Target, an exosome protein from Thermosphaera aggregans (possibly one domain of it), whose residues carry no prefix below: MASSREDKRRVVVKSVEVTTSCHSTEDCEKVRTALLNLLPKTLHSDVKISAETLHGFYGNRILLMKTETTNGDLLLKHLAESLSETEKSILSASFKLRYDARTGRLYLRFSKQDAYMGSLRLLDSDDVVKVVVHFSNAKREEEVKTLLRQIGLIR
Starting antibody Fv, heavy chain (H:) and light chain (L:), each numbered straight through from its first residue: VH: QVQLVESGGGVVKPGGSLRVSCVVSGFTFSGYEMHWVRQAPGKGLEWVSSISSDGSYTNYAESVKGRFTISRDNAKNSLYLQMNSLRAEDTAVYYCAREELSLPSSNLLDPWGQGTLVTVSS VL: QAVVTQPPSVSGAPGQRVIISCTGSGSNGVGGFSVHWYQQLPGTAPKLLIYGNNKRLSGVPDRFSGSKSGTSASLAITGLQAEDEADYYCQSSDLRDRLVFGGGTKLTVL

Predicted complex (target, then binder):
């Protein structure tokens, strides 16, 4: 396994999935705006948001909104430009809790309310905008951290 | 009426493989995330795996990662758990459960199936 | 990965009040995430009692109540009855949407 350069290819962002839910008590156009604000404005006109109706425990309708992009490096740069230094420090300190090394996936959670208002704030709660970053060639956690430092998302 | 029915449990030797299934009815299966939870005899509940409504995302407990594979067939209203390289500690009742969304919470499991017993014994 | 701890057993006489604690460790177990409570009667599948920290499932007696503060959650059962004898599990989740169950608490009605 002291192998070819192809076996040790650099980490890349394969895709990013952004999901949130609109509960029956919420304005779904505002929730849609919150989801869109996770993406750079240059992608807004081309983004496709799928919507799927789910049934809550009391039979209430819940609208699951999801989009996925292969322009994940642009999305991560948008996050790096939008997050405060405090938020980046929180992400850096909690990276091991958010990153699954076996699947190469990073899990981020953002306040729906702040996202609707146009700012991005990490929020470790149930009712959030979820971002799942899928990395290719991500065999070691430190390789992912190196990429994220280069982007400016962590310290 | 909502029903979750597990099947495919049985006795298997260590290192062997087994596939358990869960057939659902009474709800739109393709609209829900699904979970496997297991319970060793006389022990507590242990979350095993989950799969998104369209099957595009899966998640696993560390204890089973690399050995177990969750999958679903929405056309057949069926959830599966392929278990490979089985060990004695995998002996448990395996429950399928539906993830239910409620304000303001998520990762709520309701309902659960009756379970199917997997015994890993030499 | 988050760890959720429950006492292995509690007991009470009929009519008494018991409290089952659920305590998270790590940065994200019980903390910012909702806690759900399940009852498991002997030989049966778990059944949801309390969801979203403090909301009772329809049909659950109001003598069952849930609460959460910080990294600790509690299930309280007042007016204890013989049929309450069961195992009780709290459940939370982590930042990667993995579910975390407490170890379970056996309630014995004396």
């Amino acid at each position: 396994m002291a192998s070819s350069r192809e076996d040790k290819r650099r980490v890349v962002v394969k895709s990013v999935e952004v999901t949130t839910s609109c509960h029956s008590t919420e304005d779904c156009e505002k929730v849609r705006t919150a989801l869109l604000n996770l993406l750079p404005k240059t992608l807004h006109s081309d983004v496709k948001i799928s919507a799927e109706t789910l049934h809550g425990f009391y039979g209430n309708r819940i609208l699951l909104m999801k989009t996925e992009t292969t322009n994940g490096d642009l999305l991560l740069k948008h996050l790096a430009e939008s997050l405060s230094e405090t938020e980046k420090s929180i992400l850096s300190a909690s990276f091991k809790l958010r990153y699954d090394a076996r699947t190469g996936r990073l899990y981020l959670r953002f306040s729906k309310q702040d996202a609707y208002m146009g700012s991005l704030r990490l929020l470790d709660s149930d009712d959030v905008v979820k971002v799942v970053v899928h990395f290719s060639n991500a065999k070691r956690e430190e390789e992912v951290k190196t990429l994220l430092r280069q982007i400016g998302l962590i310290r | 009426q909502v029903q979750l029915v597990e099947s495919g449990g049985g006795v298997v030797k260590p290192g062997g493989s087994l596939r358990v299934s869960c057939v659902v009815s009474g709800f739109t299966f393709s609209g829900y995330e699904m979970h496997w939870v297991r319970q060793a005899p006389g022990k507590g509940l242990e979350w095993v795996s989950s799969i998104s409504s369209d099957g595009s995302y899966t998640n696993y407990a560390e204890s089973v990662k690399g050995r177990f594979t969750i999958s679903r067939d929405n056309a057949k209203n069926s959830l599966y758990l392929q278990m490979n390289s089985l060990r004695a500690e995998d002996t448990a009742v395996y429950y399928c459960a539906r993830e239910e969304l409620s304000l303001p919470s998520s990762n709520l499991l309701d309902p659960w199936g009756q379970g199917t017993l997997v015994t890993v014994s030499s | 990965q988050a760890v959720v701890t429950q006492p292995p057993s509690v007991s009470g006489a009929p009519g008494q009040r018991v409290i089952i604690s659920c305590t998270g460790s790590g940065s994200n177990g019980v903390g910012g995430f909702s806690v759900h409570w399940y009852q498991q009667l002997p030989g049966t599948a778990p059944k949801l009692l309390i969801y979203g920290n403090n909301k009772r499932l329809s049909g659950v007696p109001d003598r069952f109540s849930g609460s959460k503060s910080g990294t600790s959650a509690s299930l309280a059962i007042t007016g204890l009855q013989a049929e309450d004898e069961a195992d009780y599990y709290c459940q939370s989740s982590d930042l990667r949407d993995r579910l975390v169950f407490g170890g379970g608490t056996k309630l014995t009605v004396l």

The structures and the binding effects described here are all computed, not measured; they are plausible, but they remain predictions.

## H:D110M

Problem: H:Asp110 sits in CDR-H3, the third heavy-chain loop. What happens to binding when this small acidic residue becomes methionine, which is longer, uncharged and nonpolar?

Solution: Predicted affinity holds steady, so the incumbent stays as it is. H:Asp110 only grazes the target's Phe57, while H:Met110 rests firmly against it. Elsewhere, H:Tyr32 gains contact with Leu54, and H:Ser102 hydrogen-bonds to Asn60 through both backbone and side chain. Against that, H:Tyr57 loses its hydrogen bond and its packing with Tyr107, and H:Leu101 lets go of Leu54. A fair inference is that the gains and losses roughly cancel.

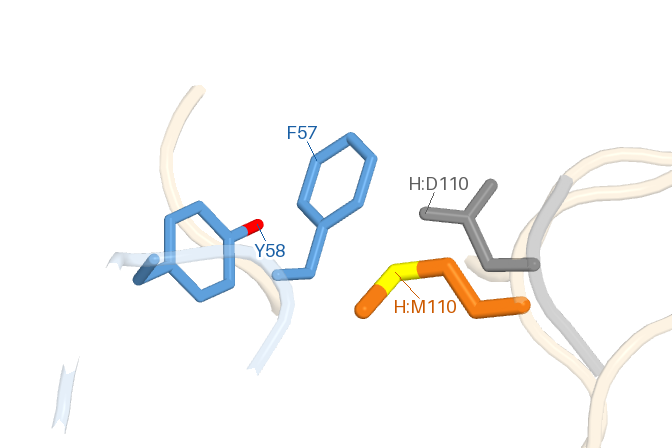
Close-up of H:D110M with target residues Phe57 and Tyr58; the old side chain is gray, the new one orange and the target blue. In every panel, a dashed line is a polar contact in that particular model; a bond that most other predictions lack is treated as absent in the text.

## L:R96Y

Problem: L:Arg96 lies in CDR-L3, the third light-chain loop. Can a tyrosine, large and aromatic but uncharged, stand in for this long, positively charged side chain?

Solution: Computed binding goes down, and the arginine is kept. In the incumbent, L:Arg96 touches Leu97, Arg98, Tyr99, Asp100 and Tyr107, hydrogen-bonds to the backbone of Tyr99 and forms a salt bridge with Asp100. The tyrosine variant yields no pose reliable enough to read, so its contacts are unknown. Perhaps the bulky ring fits this spot poorly, but the substitution changes shape and charge together, and this result cannot separate them.

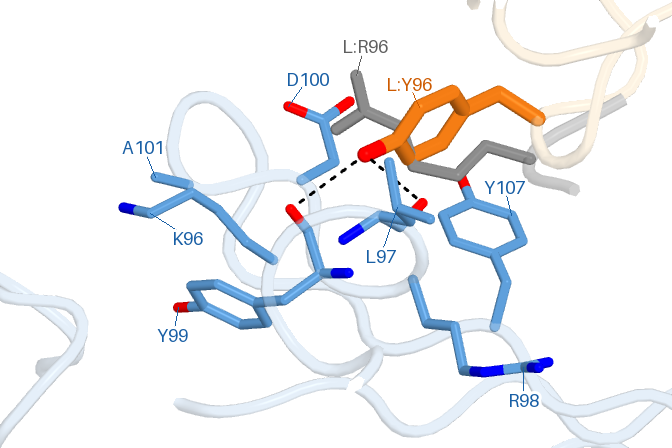
Close-up of L:R96Y with target residues Lys96, Leu97, Arg98, Tyr99, Asp100, Ala101 and Tyr107.

## H:D54Y

Problem: H:Asp54 belongs to CDR-H2. Here too a tyrosine is brought in, this time for a small, negatively charged residue. Does the larger surface make up for the missing charge?

Solution: Predicted affinity falls sharply, and the incumbent keeps its aspartate. H:Asp54 forms a salt bridge with the target's Lys66. Tyrosine carries no negative charge and cannot form that pair, which probably accounts for at least part of the loss. The variant's pose is too uncertain to show what the new ring does instead.

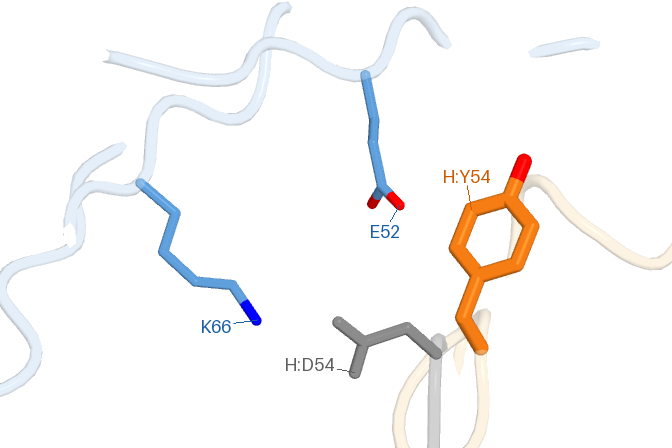
Close-up of H:D54Y with target residues Glu52 and Lys66.

## L:S34N

Problem: L:Ser34, in CDR-L1, is small and polar. Asparagine is also polar, only bigger. Is so mild a substitution harmless?

Solution: It is not; computed binding goes down, and serine remains. Yet the contacts look no poorer. L:Ser34 hydrogen-bonds to Asp126 through both its backbone and its side chain, and L:Asn34 keeps both bonds while adding packing against the same residue. Farther off, the backbone of H:Ser56 gains a hydrogen bond to Arg105, and H:Ser106 gains one to Asp126. Nothing in these contacts explains the drop.

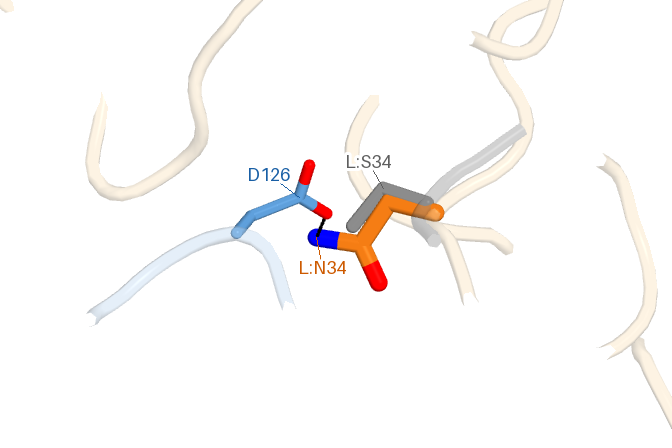
Close-up of L:S34N with target residue Asp126.

## L:S34G

Problem: Now the same position goes the other way. Glycine has no side chain beyond a hydrogen atom, so how much does the serine side chain matter?

Solution: Very little, it seems: predicted affinity is essentially unchanged, and the incumbent stands. L:Gly34 keeps the backbone hydrogen bond to Asp126 and loses the one made by the serine side chain. The inference is that this second bond adds little to the computed binding.

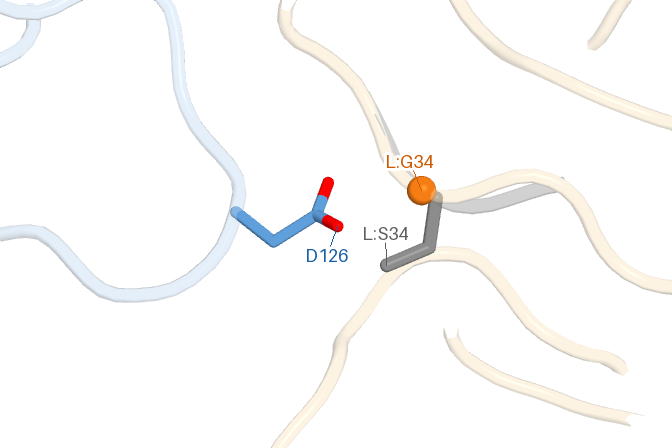
Close-up of L:S34G with target residue Asp126.

## H:S30Y

Problem: H:Ser30 sits in CDR-H1. Would a large aromatic side chain here find something on the target to hold?

Solution: Computed binding stays level, and serine is retained. H:Ser30 makes only marginal contact with Glu52, and H:Tyr30 does no better. A larger side chain probably helps only if it reaches a partner, and here none appears.

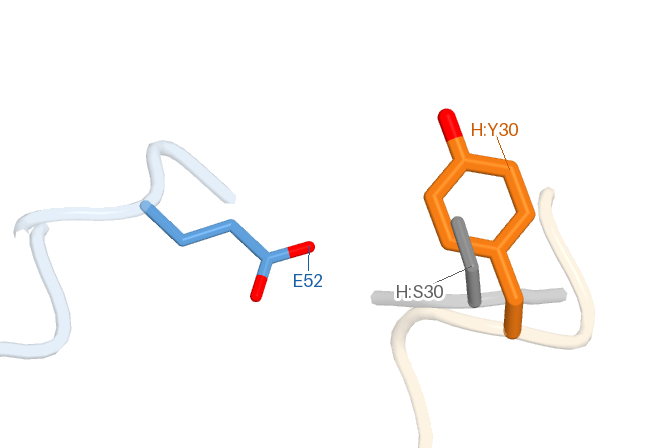
Close-up of H:S30Y with target residue Glu52.

## H:E100Q

Problem: H:Glu100 is in CDR-H3. Glutamine has nearly the same size and shape but no negative charge. Does removing the charge alone matter?

Solution: Predicted affinity rises, and H:Gln100 enters the incumbent. H:Glu100 packs against Gly56 and Phe57, and its side chain hydrogen-bonds to the backbone of Phe57. H:Gln100 keeps only the packing on Phe57, where H:Leu108 joins it. Two other contacts disappear: the hydrogen bond from H:Tyr32 to the backbone of His55, and the packing of L:Arg96 on Leu97. Counting contacts therefore does not explain the gain. One possibility is that the glutamate's charge, which has no salt-bridge partner on the target, costs more to bury than it returns.

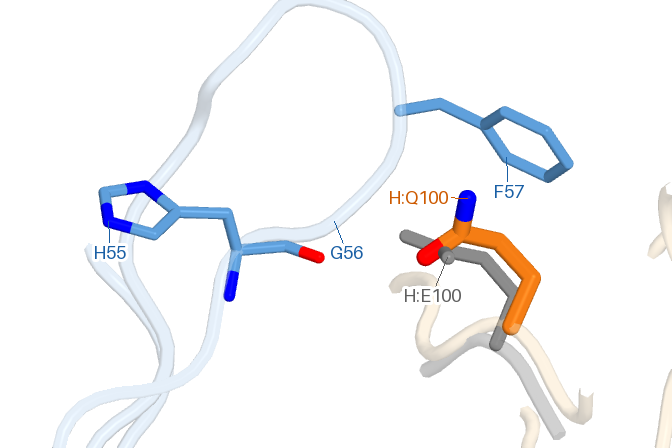
Close-up of H:E100Q with target residues His55, Gly56 and Phe57.

## L:S34F

Problem: With H:Gln100 in place, CDR-L1 position 34 is revisited. What does a large, nonpolar ring do where serine sits?

Solution: Computed binding neither gains nor loses noticeably, so serine stays. L:Phe34 keeps the backbone hydrogen bond to Asp126 and trades the side-chain bond for packing on that residue. Nearby, L:Ser27 gains a hydrogen bond and packing with Asp124, and L:Arg96 regains Leu97 but loses its salt bridge with Asp100. These shifts plausibly offset one another.

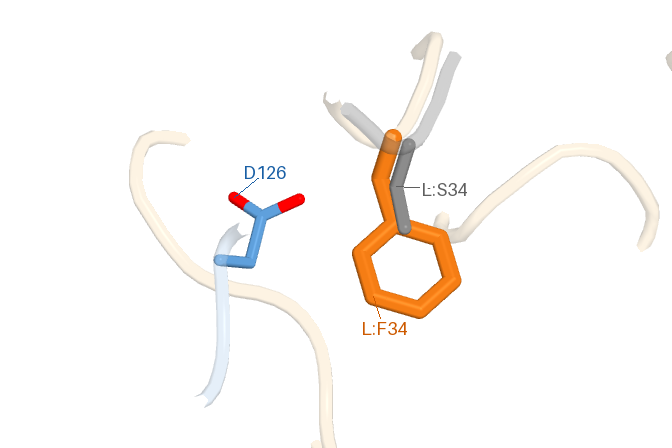
Close-up of L:S34F with target residue Asp126.

## H:L101I

Problem: H:Leu101 is a nonpolar residue in CDR-H3. Isoleucine has the same atoms, branched differently. Is the interface sensitive to that?

Solution: Apparently not, since predicted affinity stays where it was and the incumbent keeps leucine. H:Leu101 packs on Leu54 and Ile62, whereas H:Ile101 packs on Ile62 alone. The two side chains are alike in size and polarity, which may be why the lost contact costs so little.

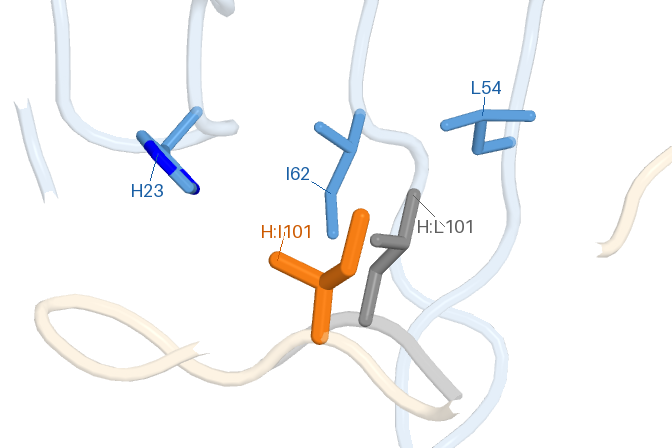
Close-up of H:L101I with target residues His23, Leu54 and Ile62.

## L:F33Y

Problem: L:Phe33, in CDR-L1, is aromatic. Tyrosine keeps the ring and adds a hydroxyl group. Does the extra polar group bring anything?

Solution: No difference shows in computed binding, and phenylalanine is kept. Both residues pack on Arg109, Asp124 and Ser125, and the hydroxyl gains no listed hydrogen bond. Presumably the shared ring does the work in both cases.

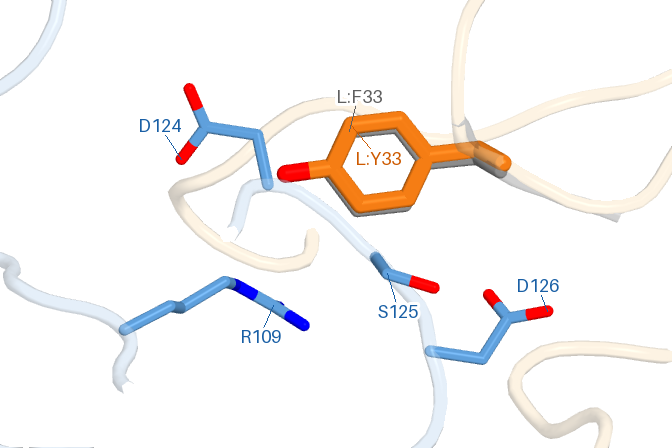
Close-up of L:F33Y with target residues Arg109, Asp124, Ser125 and Asp126.

## L:F33D

Problem: At the same position, what if the ring goes altogether, replaced by a short, negatively charged aspartate?

Solution: Predicted affinity drops steeply, and L:Phe33 stays in the incumbent. The ring's packing on Arg109, Asp124 and Ser125 is what stands to be lost, and aspartate has no aromatic surface to replace it. That is a likely reason, though no trustworthy pose exists to confirm it.

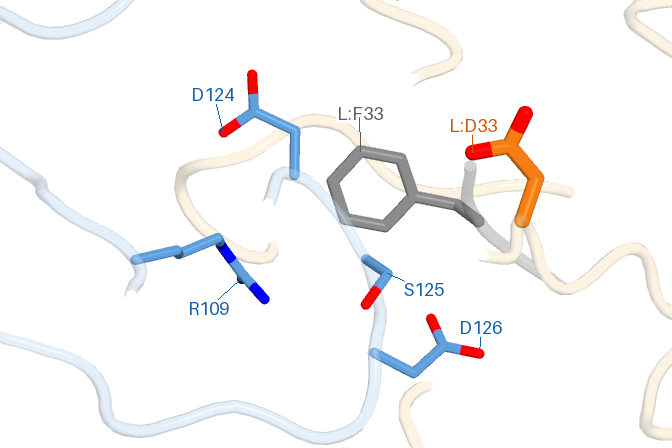
Close-up of L:F33D, laid onto the earlier design's pose, with target residues Arg109, Asp124, Ser125 and Asp126.

## H:L101Y

Problem: Back in CDR-H3, can position 101 accept a side chain much larger than leucine, with a ring and a hydroxyl?

Solution: It can, without profit: computed binding remains level, and leucine is retained. H:Tyr101 packs on Leu54 and Ile62, just as H:Leu101 does. The inference is that added bulk counts for little when it meets the same partners.

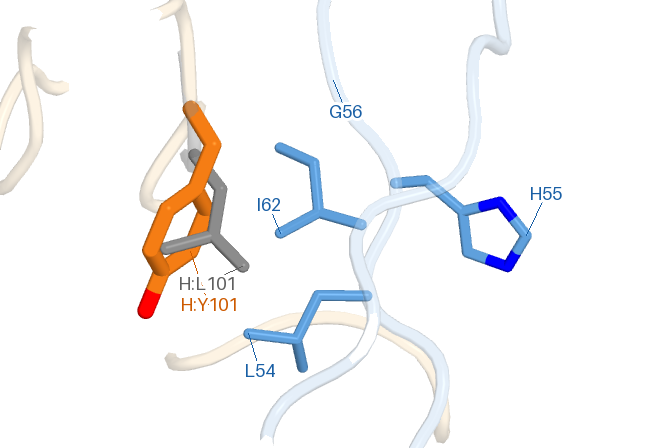
Close-up of H:L101Y with target residues Leu54, His55, Gly56 and Ile62.

## L:R96I

Problem: L:Arg96 is tested again, this time against isoleucine, which is shorter, nonpolar and not aromatic. The arginine's charge and hydrogen bonding must go. What follows?

Solution: Predicted affinity climbs, and L:Ile96 joins H:Gln100 in the incumbent. L:Arg96 packs on Arg98, Asp100 and Tyr107, hydrogen-bonds to the backbone of Tyr99 and pairs with Asp100. L:Ile96 keeps only the packing. Around it, the binder's L:Arg98 forms a new salt bridge with Asp100, and L:Asp97 gains packing on Tyr107. H:Lys65 gives up its own salt bridge with Asp100, while H:Glu62 no longer sits near that like charge. Perhaps the arginine is dispensable because L:Arg98 can supply the positive charge.

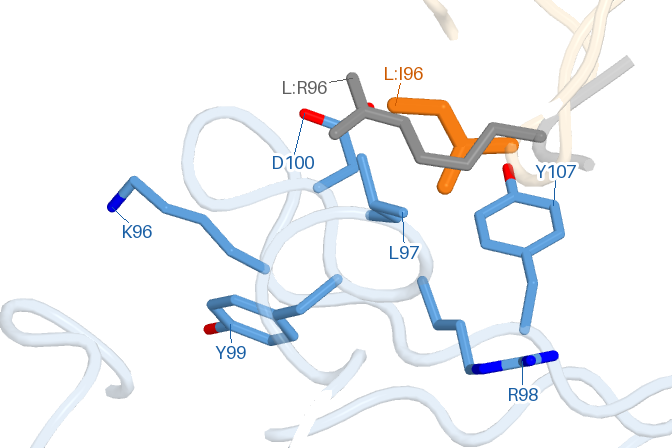
Close-up of L:R96I with target residues Lys96, Leu97, Arg98, Tyr99, Asp100 and Tyr107.

## H:S106I

Problem: H:Ser106 is a small polar residue in CDR-H3. What does a larger, nonpolar isoleucine do there?

Solution: Computed binding goes up, and H:Ile106 is carried forward. H:Ser106 scarcely meets Asp126; H:Ile106 packs on it and hydrogen-bonds to it through its backbone. H:Tyr57 gains a hydrogen bond and packing with Tyr107, and H:Ser102 gains packing on Phe57. In exchange, the backbone of L:Gly32 loses its hydrogen bond to Ser125, and L:Phe33 loses Asp124. The larger side chain's extra contact surface probably contributes.

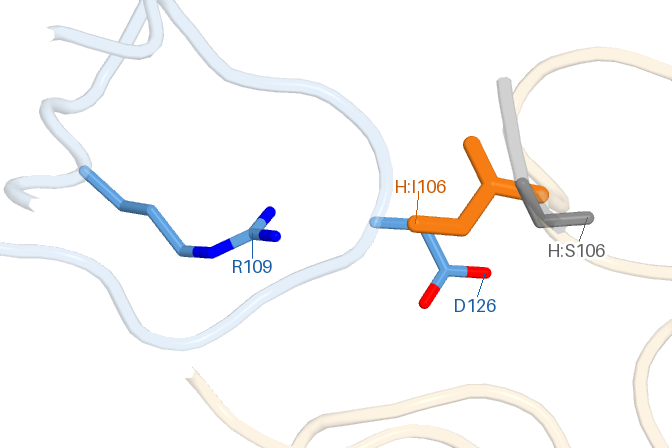
Close-up of H:S106I with target residues Arg109 and Asp126.

## What this target wants from a binder

The overall best design carries H:E100Q, L:R96I and H:S106I, and its predicted affinity is far above that of the starting antibody.

Final antibody Fv: VH: QVQLVESGGGVVKPGGSLRVSCVVSGFTFSGYEMHWVRQAPGKGLEWVSSISSDGSYTNYAESVKGRFTISRDNAKNSLYLQMNSLRAEDTAVYYCAREQLSLPSINLLDPWGQGTLVTVSS VL: QAVVTQPPSVSGAPGQRVIISCTGSGSNGVGGFSVHWYQQLPGTAPKLLIYGNNKRLSGVPDRFSGSKSGTSASLAITGLQAEDEADYYCQSSDLIDRLVFGGGTKLTVL

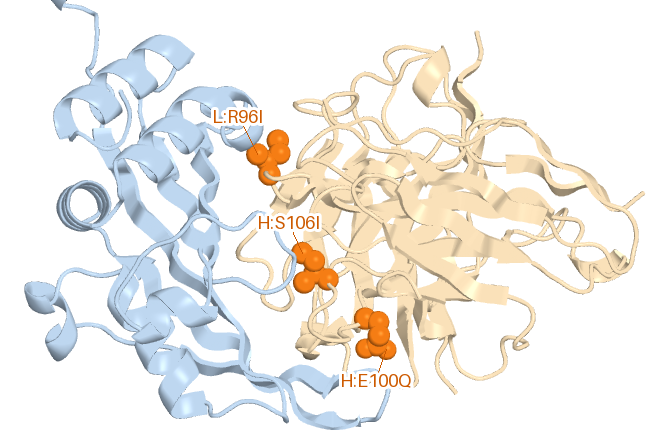
The whole final complex, with the target pale blue, the binder pale orange and the side chains that differ from the start shown as orange spheres.

The predictions favor nonpolar and aromatic contact around Phe57, which touches both chains in the final model. Beside it, position H:100 does better with neutral glutamine than with charged glutamate. H:106 favors isoleucine over serine, near Asp126.

At L:33 an aromatic ring is the safe choice: phenylalanine and tyrosine perform alike, and aspartate is to be avoided. At L:96 isoleucine beats arginine and tyrosine does worse than arginine, so compact and nonpolar looks better than large and aromatic. H:54 should not become tyrosine; an acidic residue facing Lys66 is the cautious choice, although that salt bridge is not among the final model's listed contacts.

Other positions are forgiving. H:101 accepts leucine, isoleucine or tyrosine, while H:30 and H:110 gain nothing from the larger side chains tried. L:34 tolerates serine, glycine or phenylalanine but not asparagine, for reasons the contacts leave open.

Charge still matters where it is paired: in the final model L:Asp97 bridges Arg109 and Lys130, and L:Arg98 bridges Asp100. Neither residue is varied here, so keeping them is a sensible default, not a tested rule.